Q: What are the two sequences?

A: The target is an M20/M25/M40 family metallo-hydrolase from the Terrabacteria group: MTLDELYCDLHSHPELSFEETRTAAIAAEELRAAGFGVIEGIGTTRVVGVLRNGSGPTVLLRADMDALPVVEATGLAYASTTSGVMHACGHDVHVACLIGATRELAATRAEWSGTVVAVFQPAEEV

The starting design is a 92-residue minibinder: GRIERLARDFVREFVLRLFRGRPPPPDPNVVVITPEDVPPASDDDEVVEFVVDGVRYRLRRFRDPNDPSRYYTVLSILDSSRPVYAVDPNLV

Here is the predicted structure of the unmutated complex.
Amino acid sequence: MTLDELYCDLHSHPELSFEETRTAAIAAEELRAAGFGVIEGIGTTRVVGVLRNGSGPTVLLRADMDALPVVEATGLAYASTTSGVMHACGHDVHVACLIGATRELAATRAEWSGTVVAVFQPAEEV
Amino acid sequence: GRIERLARDFVREFVLRLFRGRPPPPDPNVVVITPEDVPPASDDDEVVEFVVDGVRYRLRRFRDPNDPSRYYTVLSILDSSRPVYAVDPNLV
């Protein structure tokens, strides 16, 4: 699945704050596939991945997962299939981009040293 | 596709610089929170601790002292003095 396809999938299945179970499961699966150590369900729906790649600093990267109680009227082919819920703040793009960043970092370990921590954060909109 | 290009550029132009000790270019949609910029702990902070591969971490979500409608997330490594840089896409 390309990241553009992933974005469309996330956009068409938006989830409200603390209900982001589908997005969290996708994020966890992608992090594990990239070789991260993963913890799911921290607090609520939060997913954390850690990739250690030698000595050096730690960099935290974050994406919020939640959508808004907004009726989508965009007419897009991948418009929300969840009545009254839409990613109107672009968190679907942020999630897809963070997944992409974790893939790139995992594929380029020879180019950096340190630790990356990726956090998929619930409930930013509350 | 487009998102793959965005992700690759974000890593190469921004994230790798942090690992290499170089300042990233300014980005109005992204702010780096350095350890020195983290405000003192508050009772209102959301704090979560976890362990991965024997290493203990603490995530702290706190309110922007200059904009109470915004929150930041930072990470501490409980048994390390190594710097942690938090990249927050919501700060601009």

Q: Where does the binder sit?

A: Its first helix lies against the target's helices, near L3, C97 and L105, and reaches W112. Its sheet covers target strand residues including I39, V48 and L60, and its tail pairs with the backbone at T58 and L60. All structures and binding effects here come from computation, not measurement.

Q: Where does binder substitution V87N stand relative to the starting design?

A: Behind it, in the prediction. V87, in the binder's last strand, makes a backbone hydrogen bond with target L60 and packs against L61. Asparagine keeps neither, and binder Y85 loses its backbone pairing too. A polar amide probably suits this greasy spot poorly. The start remains the working design.

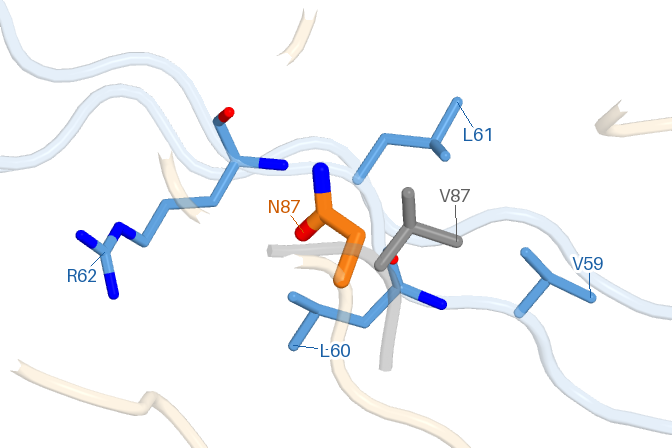
V87N beside target V59, L60, L61 and R62, with the old side chain gray, the new one orange and target residues blue. Throughout, dashed lines are the polar contacts of just the one model drawn; only those that persist from model to model count as bonds in the text.

Q: Is L59A an improvement or a regression?

A: A predicted regression. From the third strand, binder L59 reaches target L60 and V119. Alanine makes no lasting contact, presumably because a methyl group cannot span the gap between the sheets.

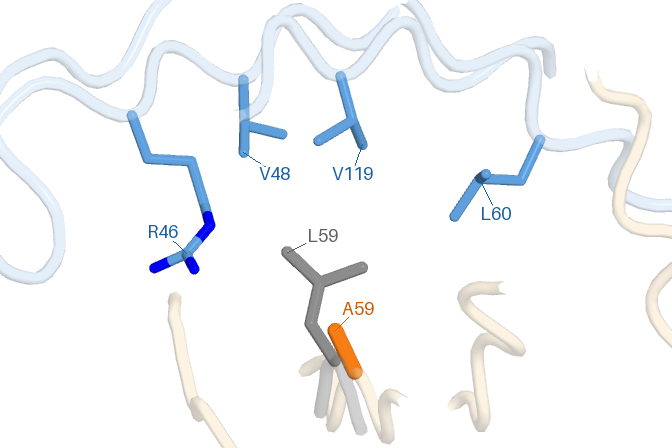
L59A with target R46, V48, L60 and V119.

Q: Is the V15S, F19R, V48I variant worse at binding than the working design?

A: Yes, it is predicted to be worse. In the binder's helix, V15 rests on target L105, and F19 fills a patch including P57, V59 and W112. Serine and arginine only graze the target, while I48 in the sheet keeps valine's contact with target I42. Lost hydrophobic packing is the likely cause, though the substitutions are not separated.

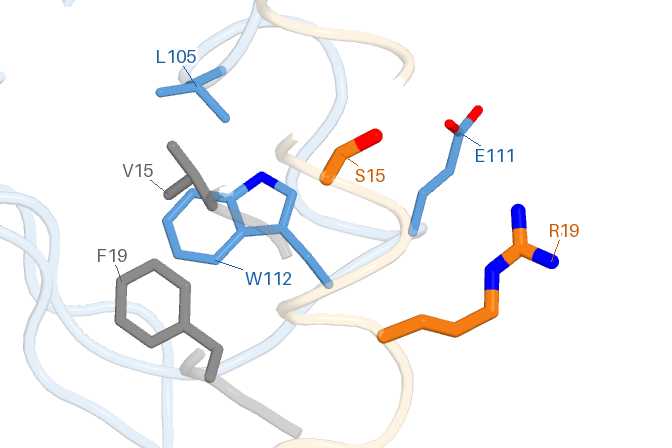
F19R and V15S with target L105, E111 and W112, the old binder laid onto the new pose.

Q: Tell me whether V15R alone affects binding.

A: It seems to: predicted binding weakens. Arginine leaves target L105 for a salt bridge with E111 and contact with W112. Meanwhile binder R12 loses its bridge to target E104, and binder L16 comes off W112. The new charge pair apparently does not repay the disturbed packing.

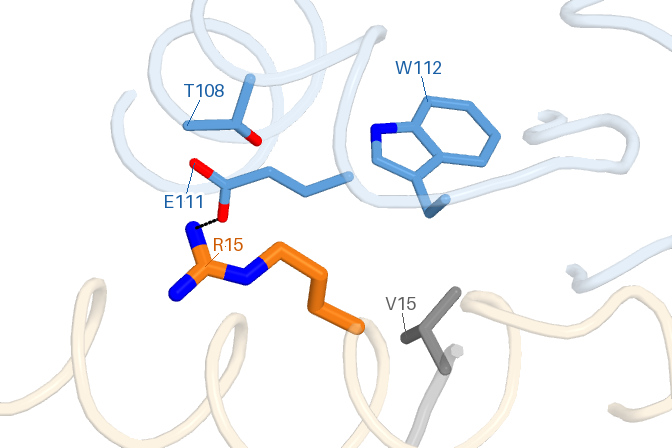
V15R with target T108, E111 and W112, the old binder laid onto the new pose.

Q: If we introduce V15G, V52L and L59K, should we expect improvement?

A: No, expect a steep decline, with no reliable placement of the binder. The original residues contact target L105, the G37/I39/V50 patch and L60/V119, respectively. Glycine can destabilize a helix, leucine may crowd a valine's space, and lysine brings charge to a hydrophobic surface. Any could contribute.

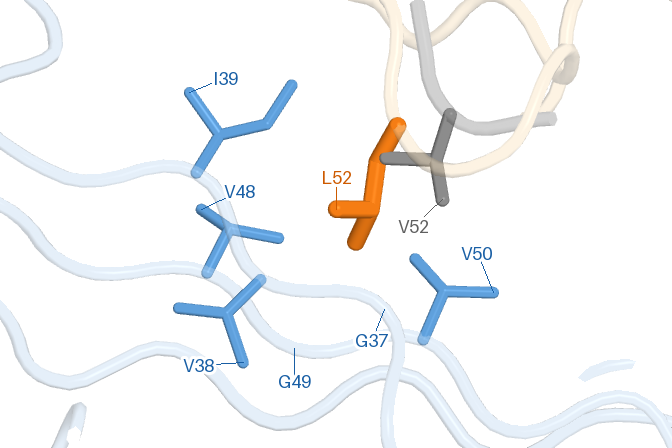
V52L with target G37, V38, I39, V48, G49 and V50, the variant laid onto the earlier design's pose.

Q: Should I worry about E4L, F19L and V84H together?

A: Yes, binding is predicted to worsen. Binder L4 packs against target L3, Y7 and C97, but gives up glutamate's hydrogen bond to the L3 backbone, and binder R2 and I3 lose theirs to target D4. L19 keeps much of phenylalanine's patch but misses target T115 and V116. In the tail, H84 loses valine's contact with target T58. The blame cannot be assigned to one substitution.

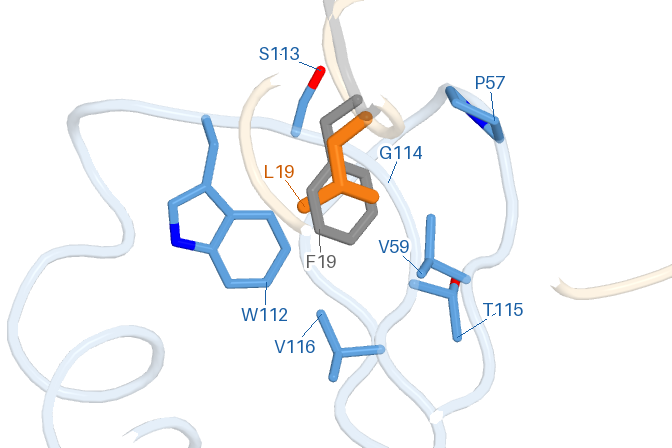
F19L with target P57, V59 and W112 through V116.

Q: Where does the L16F, L18N, V74I variant stand?

A: Behind the working design, as modelled. On the binder's helix, F16 adds target L105 and E111 to leucine's contact with W112, and N18 still meets target V59. In the fourth strand, I74 loses a marginal contact with target L60. The contacts do not explain the decline well, though asparagine is a poorer helix former and a poorer partner for valine than leucine is.

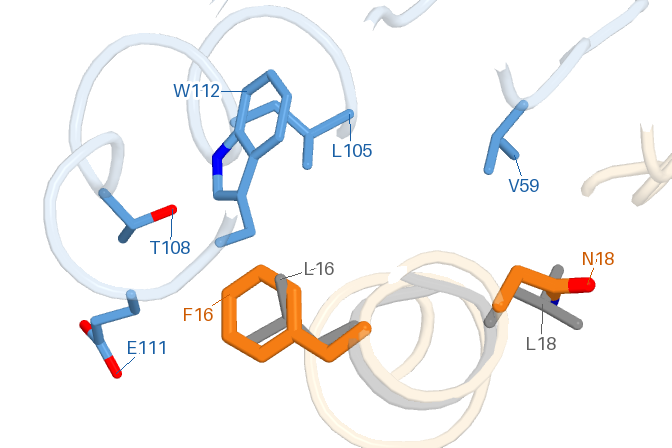
L16F and L18N with target V59, L105, T108, E111 and W112.

Q: Do E46K, Y85S and N90D amount to an improvement or a regression?

A: A computed regression. Reversing the charge at binder position 46, in the second strand, removes a salt bridge with target R46. In the tail, S85 keeps the backbone pairing but loses tyrosine's packing on target P57, and position 90 stays peripheral. Either loss could matter.

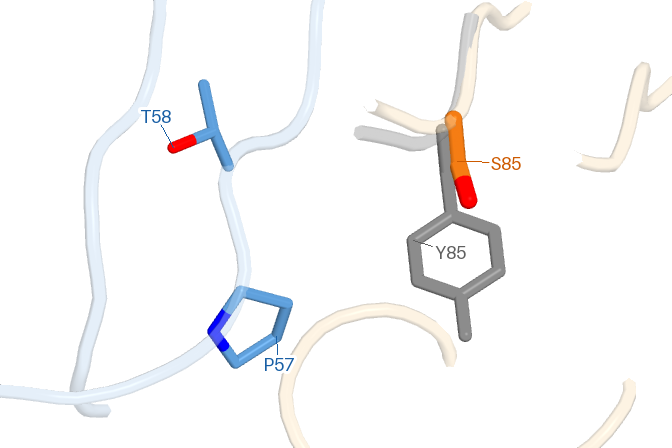
Y85S with target P57 and T58.

Q: Is the R2F, F50T, R82W variant worse at binding?

A: Yes, by prediction. Binder F50, in the second strand, covers target I39, I42 and V48, whereas threonine reaches only I39. Binder L59 and L75 also lose some packing. F2 keeps the backbone bond to target D4, and W82, in a loop, finds no stable partner. Shrinking position 50 is a plausible cause, but is not isolated.

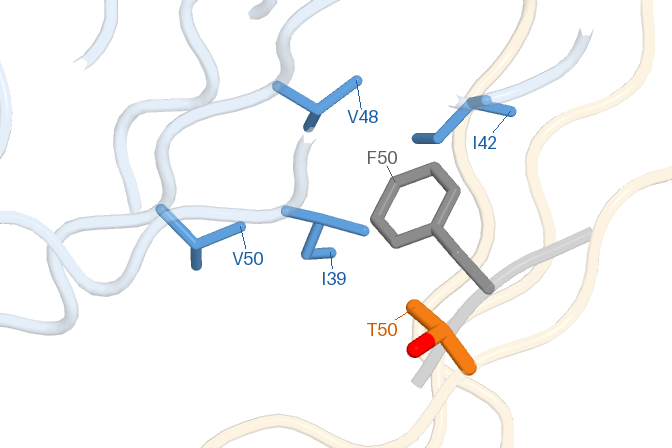
F50T with target I39, I42, V48 and V50.

Q: Tell me whether P89L affects binding.

A: It seems to: predicted binding improves. Binder P89, in the last strand, only brushes target R62. Leucine pairs with the R62 backbone, hydrogen-bonds through its own backbone to H94, and packs against target H94 and L98. Binder V87 now pairs with R62 as well. Proline has no backbone NH, so replacing it probably lets the strand pairing extend. This becomes the working design.

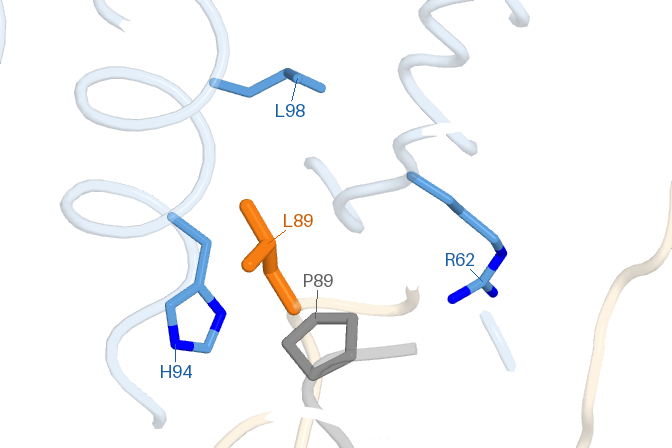
P89L with target R62, H94 and L98.

Q: If we introduce V87N on this new background, should we expect improvement?

A: No, expect a large decline. Asparagine keeps the backbone bond to target L60, but loses the one to R62 and the packing on L61. Binder L75 and I77 lose contacts too. Both backgrounds suggest that valine's hydrophobic, strand-favoring side chain helps hold the pairing in place.

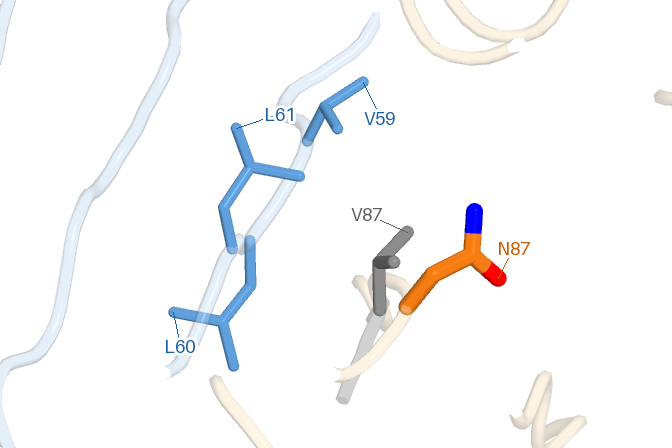
V87N with target V59, L60 and L61.

Q: Is there reason to worry about F50L, I77E and L91F?

A: Yes, predicted binding falls. Binder L50 holds target I42 and V48 but lets go of I39. E77, in the fourth strand, trades packing on target T58 for a salt bridge with R52, and position 91 still only skims target H94. Binder L59 also loses its contacts, so looser packing between the sheets may outweigh the new bridge.

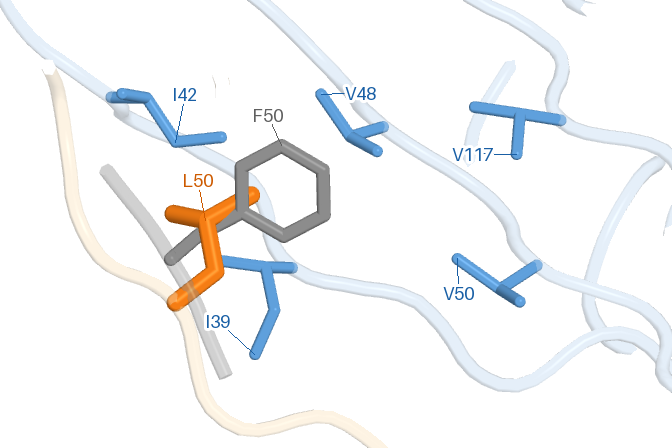
F50L with target I39, I42, V48, V50 and V117.

Q: Where does the R8N, F50Y, V52W variant stand?

A: Far behind the working design, in the prediction. On the helix, binder N8 still touches target E104. Y50 loses target V48, while W52 keeps valine's partners and adds target R52. Binder Y57 and L59 come off target V50 and L60, which suggests that the bulkier pair props the sheets apart.

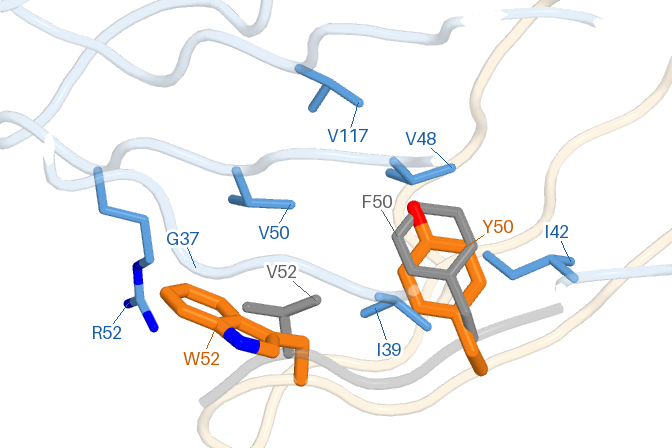
V52W and F50Y with target G37, I39, I42, V48, V50, R52 and V117.

Q: Are G1Q, V15A and N90D an improvement or a regression?

A: Neither; the variant is predicted to perform on par, and is not carried forward. Binder Q1 gains a backbone bond to target D4. A15 keeps target L105 but loses L61, and D90 swaps a hydrogen bond with target D64 for a like-charge encounter. Gains and losses may cancel, but a small nonpolar residue seems tolerable at position 15.

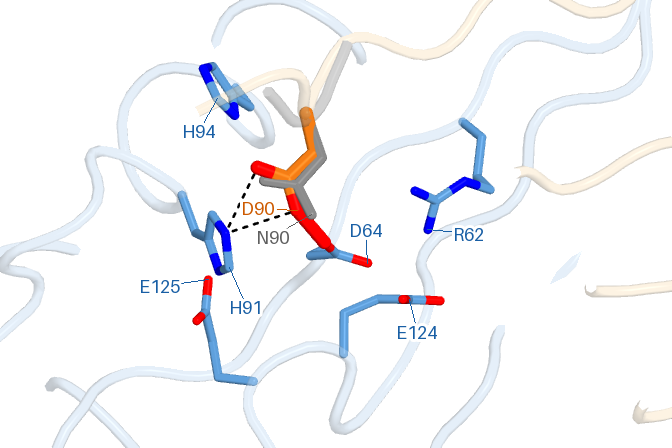
N90D with target R62, D64, H91, H94, E124 and E125.

Q: Is A86S worse at binding?

A: No, the two are comparable in the prediction. In the binder's tail, serine rests against target L60 much as alanine does, and its hydroxyl finds no hydrogen bond to the target. The working design keeps alanine.

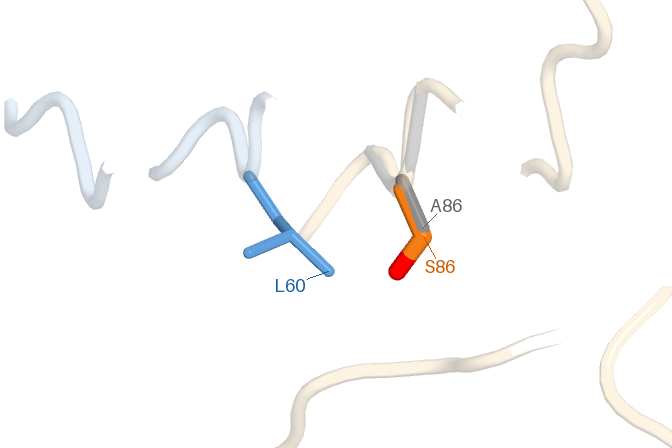
A86S with target L60.

Q: Tell me whether G1S affects binding.

A: It doesn't appear to, as computed. At the binder's N-terminus, serine hydrogen-bonds and packs with target D4, which glycine hardly reaches, while binder T73 loses a hydrogen bond to target R62. A bond at an exposed chain end may be worth little. Glycine stays.

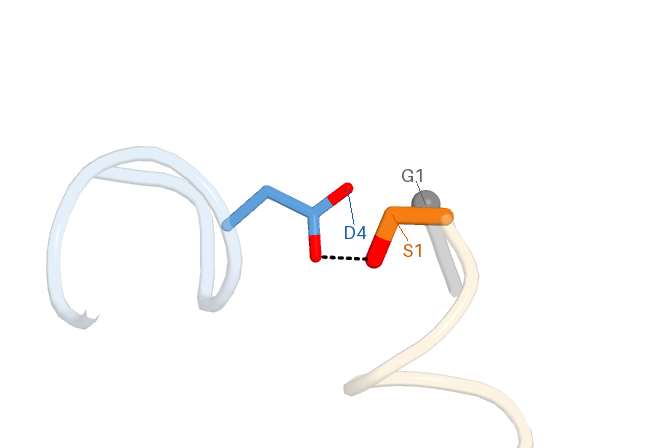
G1S with target D4.

Q: If we introduce F10L, F19L and D88A, should we expect improvement?

A: Yes, improvement is expected, and all three enter the working design. On the helix, binder L10 keeps target L61 and exchanges A101 for C97. L19 covers a smaller patch, target P57, V59 and W112. A88 gives up a salt bridge with target R62 and packs on L60.

The tail also slides by two residues: binder V87 now pairs with target T58 and L60, L89 with L60 and R62, and L91 with R62. Slimmer helix side chains and an uncharged position 88 may allow this fit. No single substitution can claim the gain, and F19L also appeared in a step predicted to weaken binding.

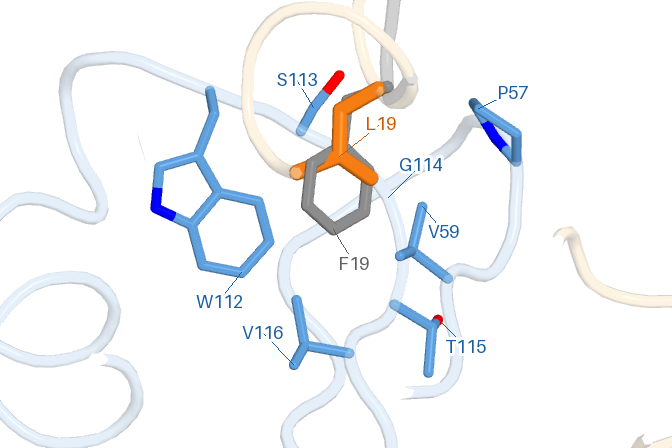
F19L with target P57, V59 and W112 through V116.

Q: Should I worry about following that with L10S?

A: Yes, predicted binding drops sharply. Binder L10 nestles against target L61 and C97, and serine holds neither. Binder Y71, T73 and L75 lose contacts with target R62 or L60 as well. With phenylalanine and leucine both accommodated, this position appears to need hydrophobic bulk.

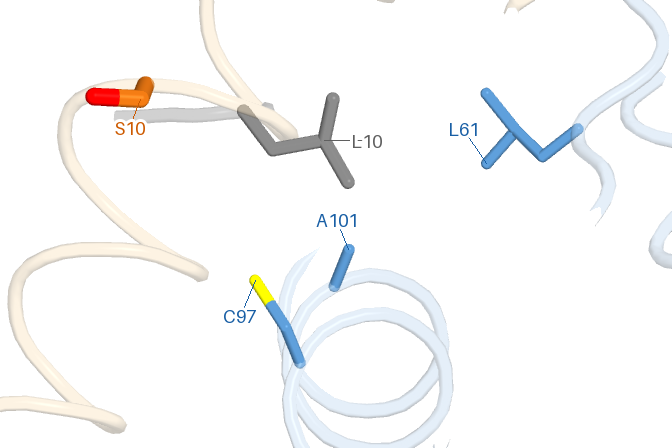
L10S with target L61, C97 and A101.

Q: Which design comes out best overall?

A: The one carrying F10L, F19L, D88A and P89L. It is predicted to bind far better than the start, with a confidently modelled interface.

Its sequence is: GRIERLARDLVREFVLRLLRGRPPPPDPNVVVITPEDVPPASDDDEVVEFVVDGVRYRLRRFRDPNDPSRYYTVLSILDSSRPVYAVALNLV

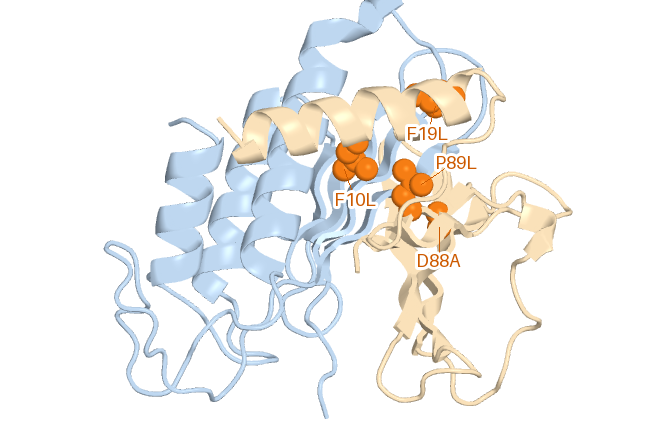
The final complex, with the target pale blue, the binder pale orange and side chains that differ from the start as orange spheres.

Q: What does this target want from a binder?

A: The predictions favor hydrophobic packing on both sides of the target's T58 to R62 strand, with backbone pairing along its edge. That pairing does best with valine at binder position 87 and leucine in place of proline at 89.

On the binder's helix, they favor a substantial hydrophobe at 10 against target L61 and C97, a small nonpolar residue at 15 against L105, and a hydrophobe at 19 beside W112. On its sheet, leucine at 59 is favored for reaching target V119. Phenylalanine at 50 and valine at 52 look worth keeping, though they were only changed in combinations.

The predictions disfavor polar residues at binder positions 10 and 87, shortening 59, and probably added bulk at 50 and 52. New salt bridges gained at the expense of packing bring no predicted benefit here, and serine at 1 or 86 makes little difference.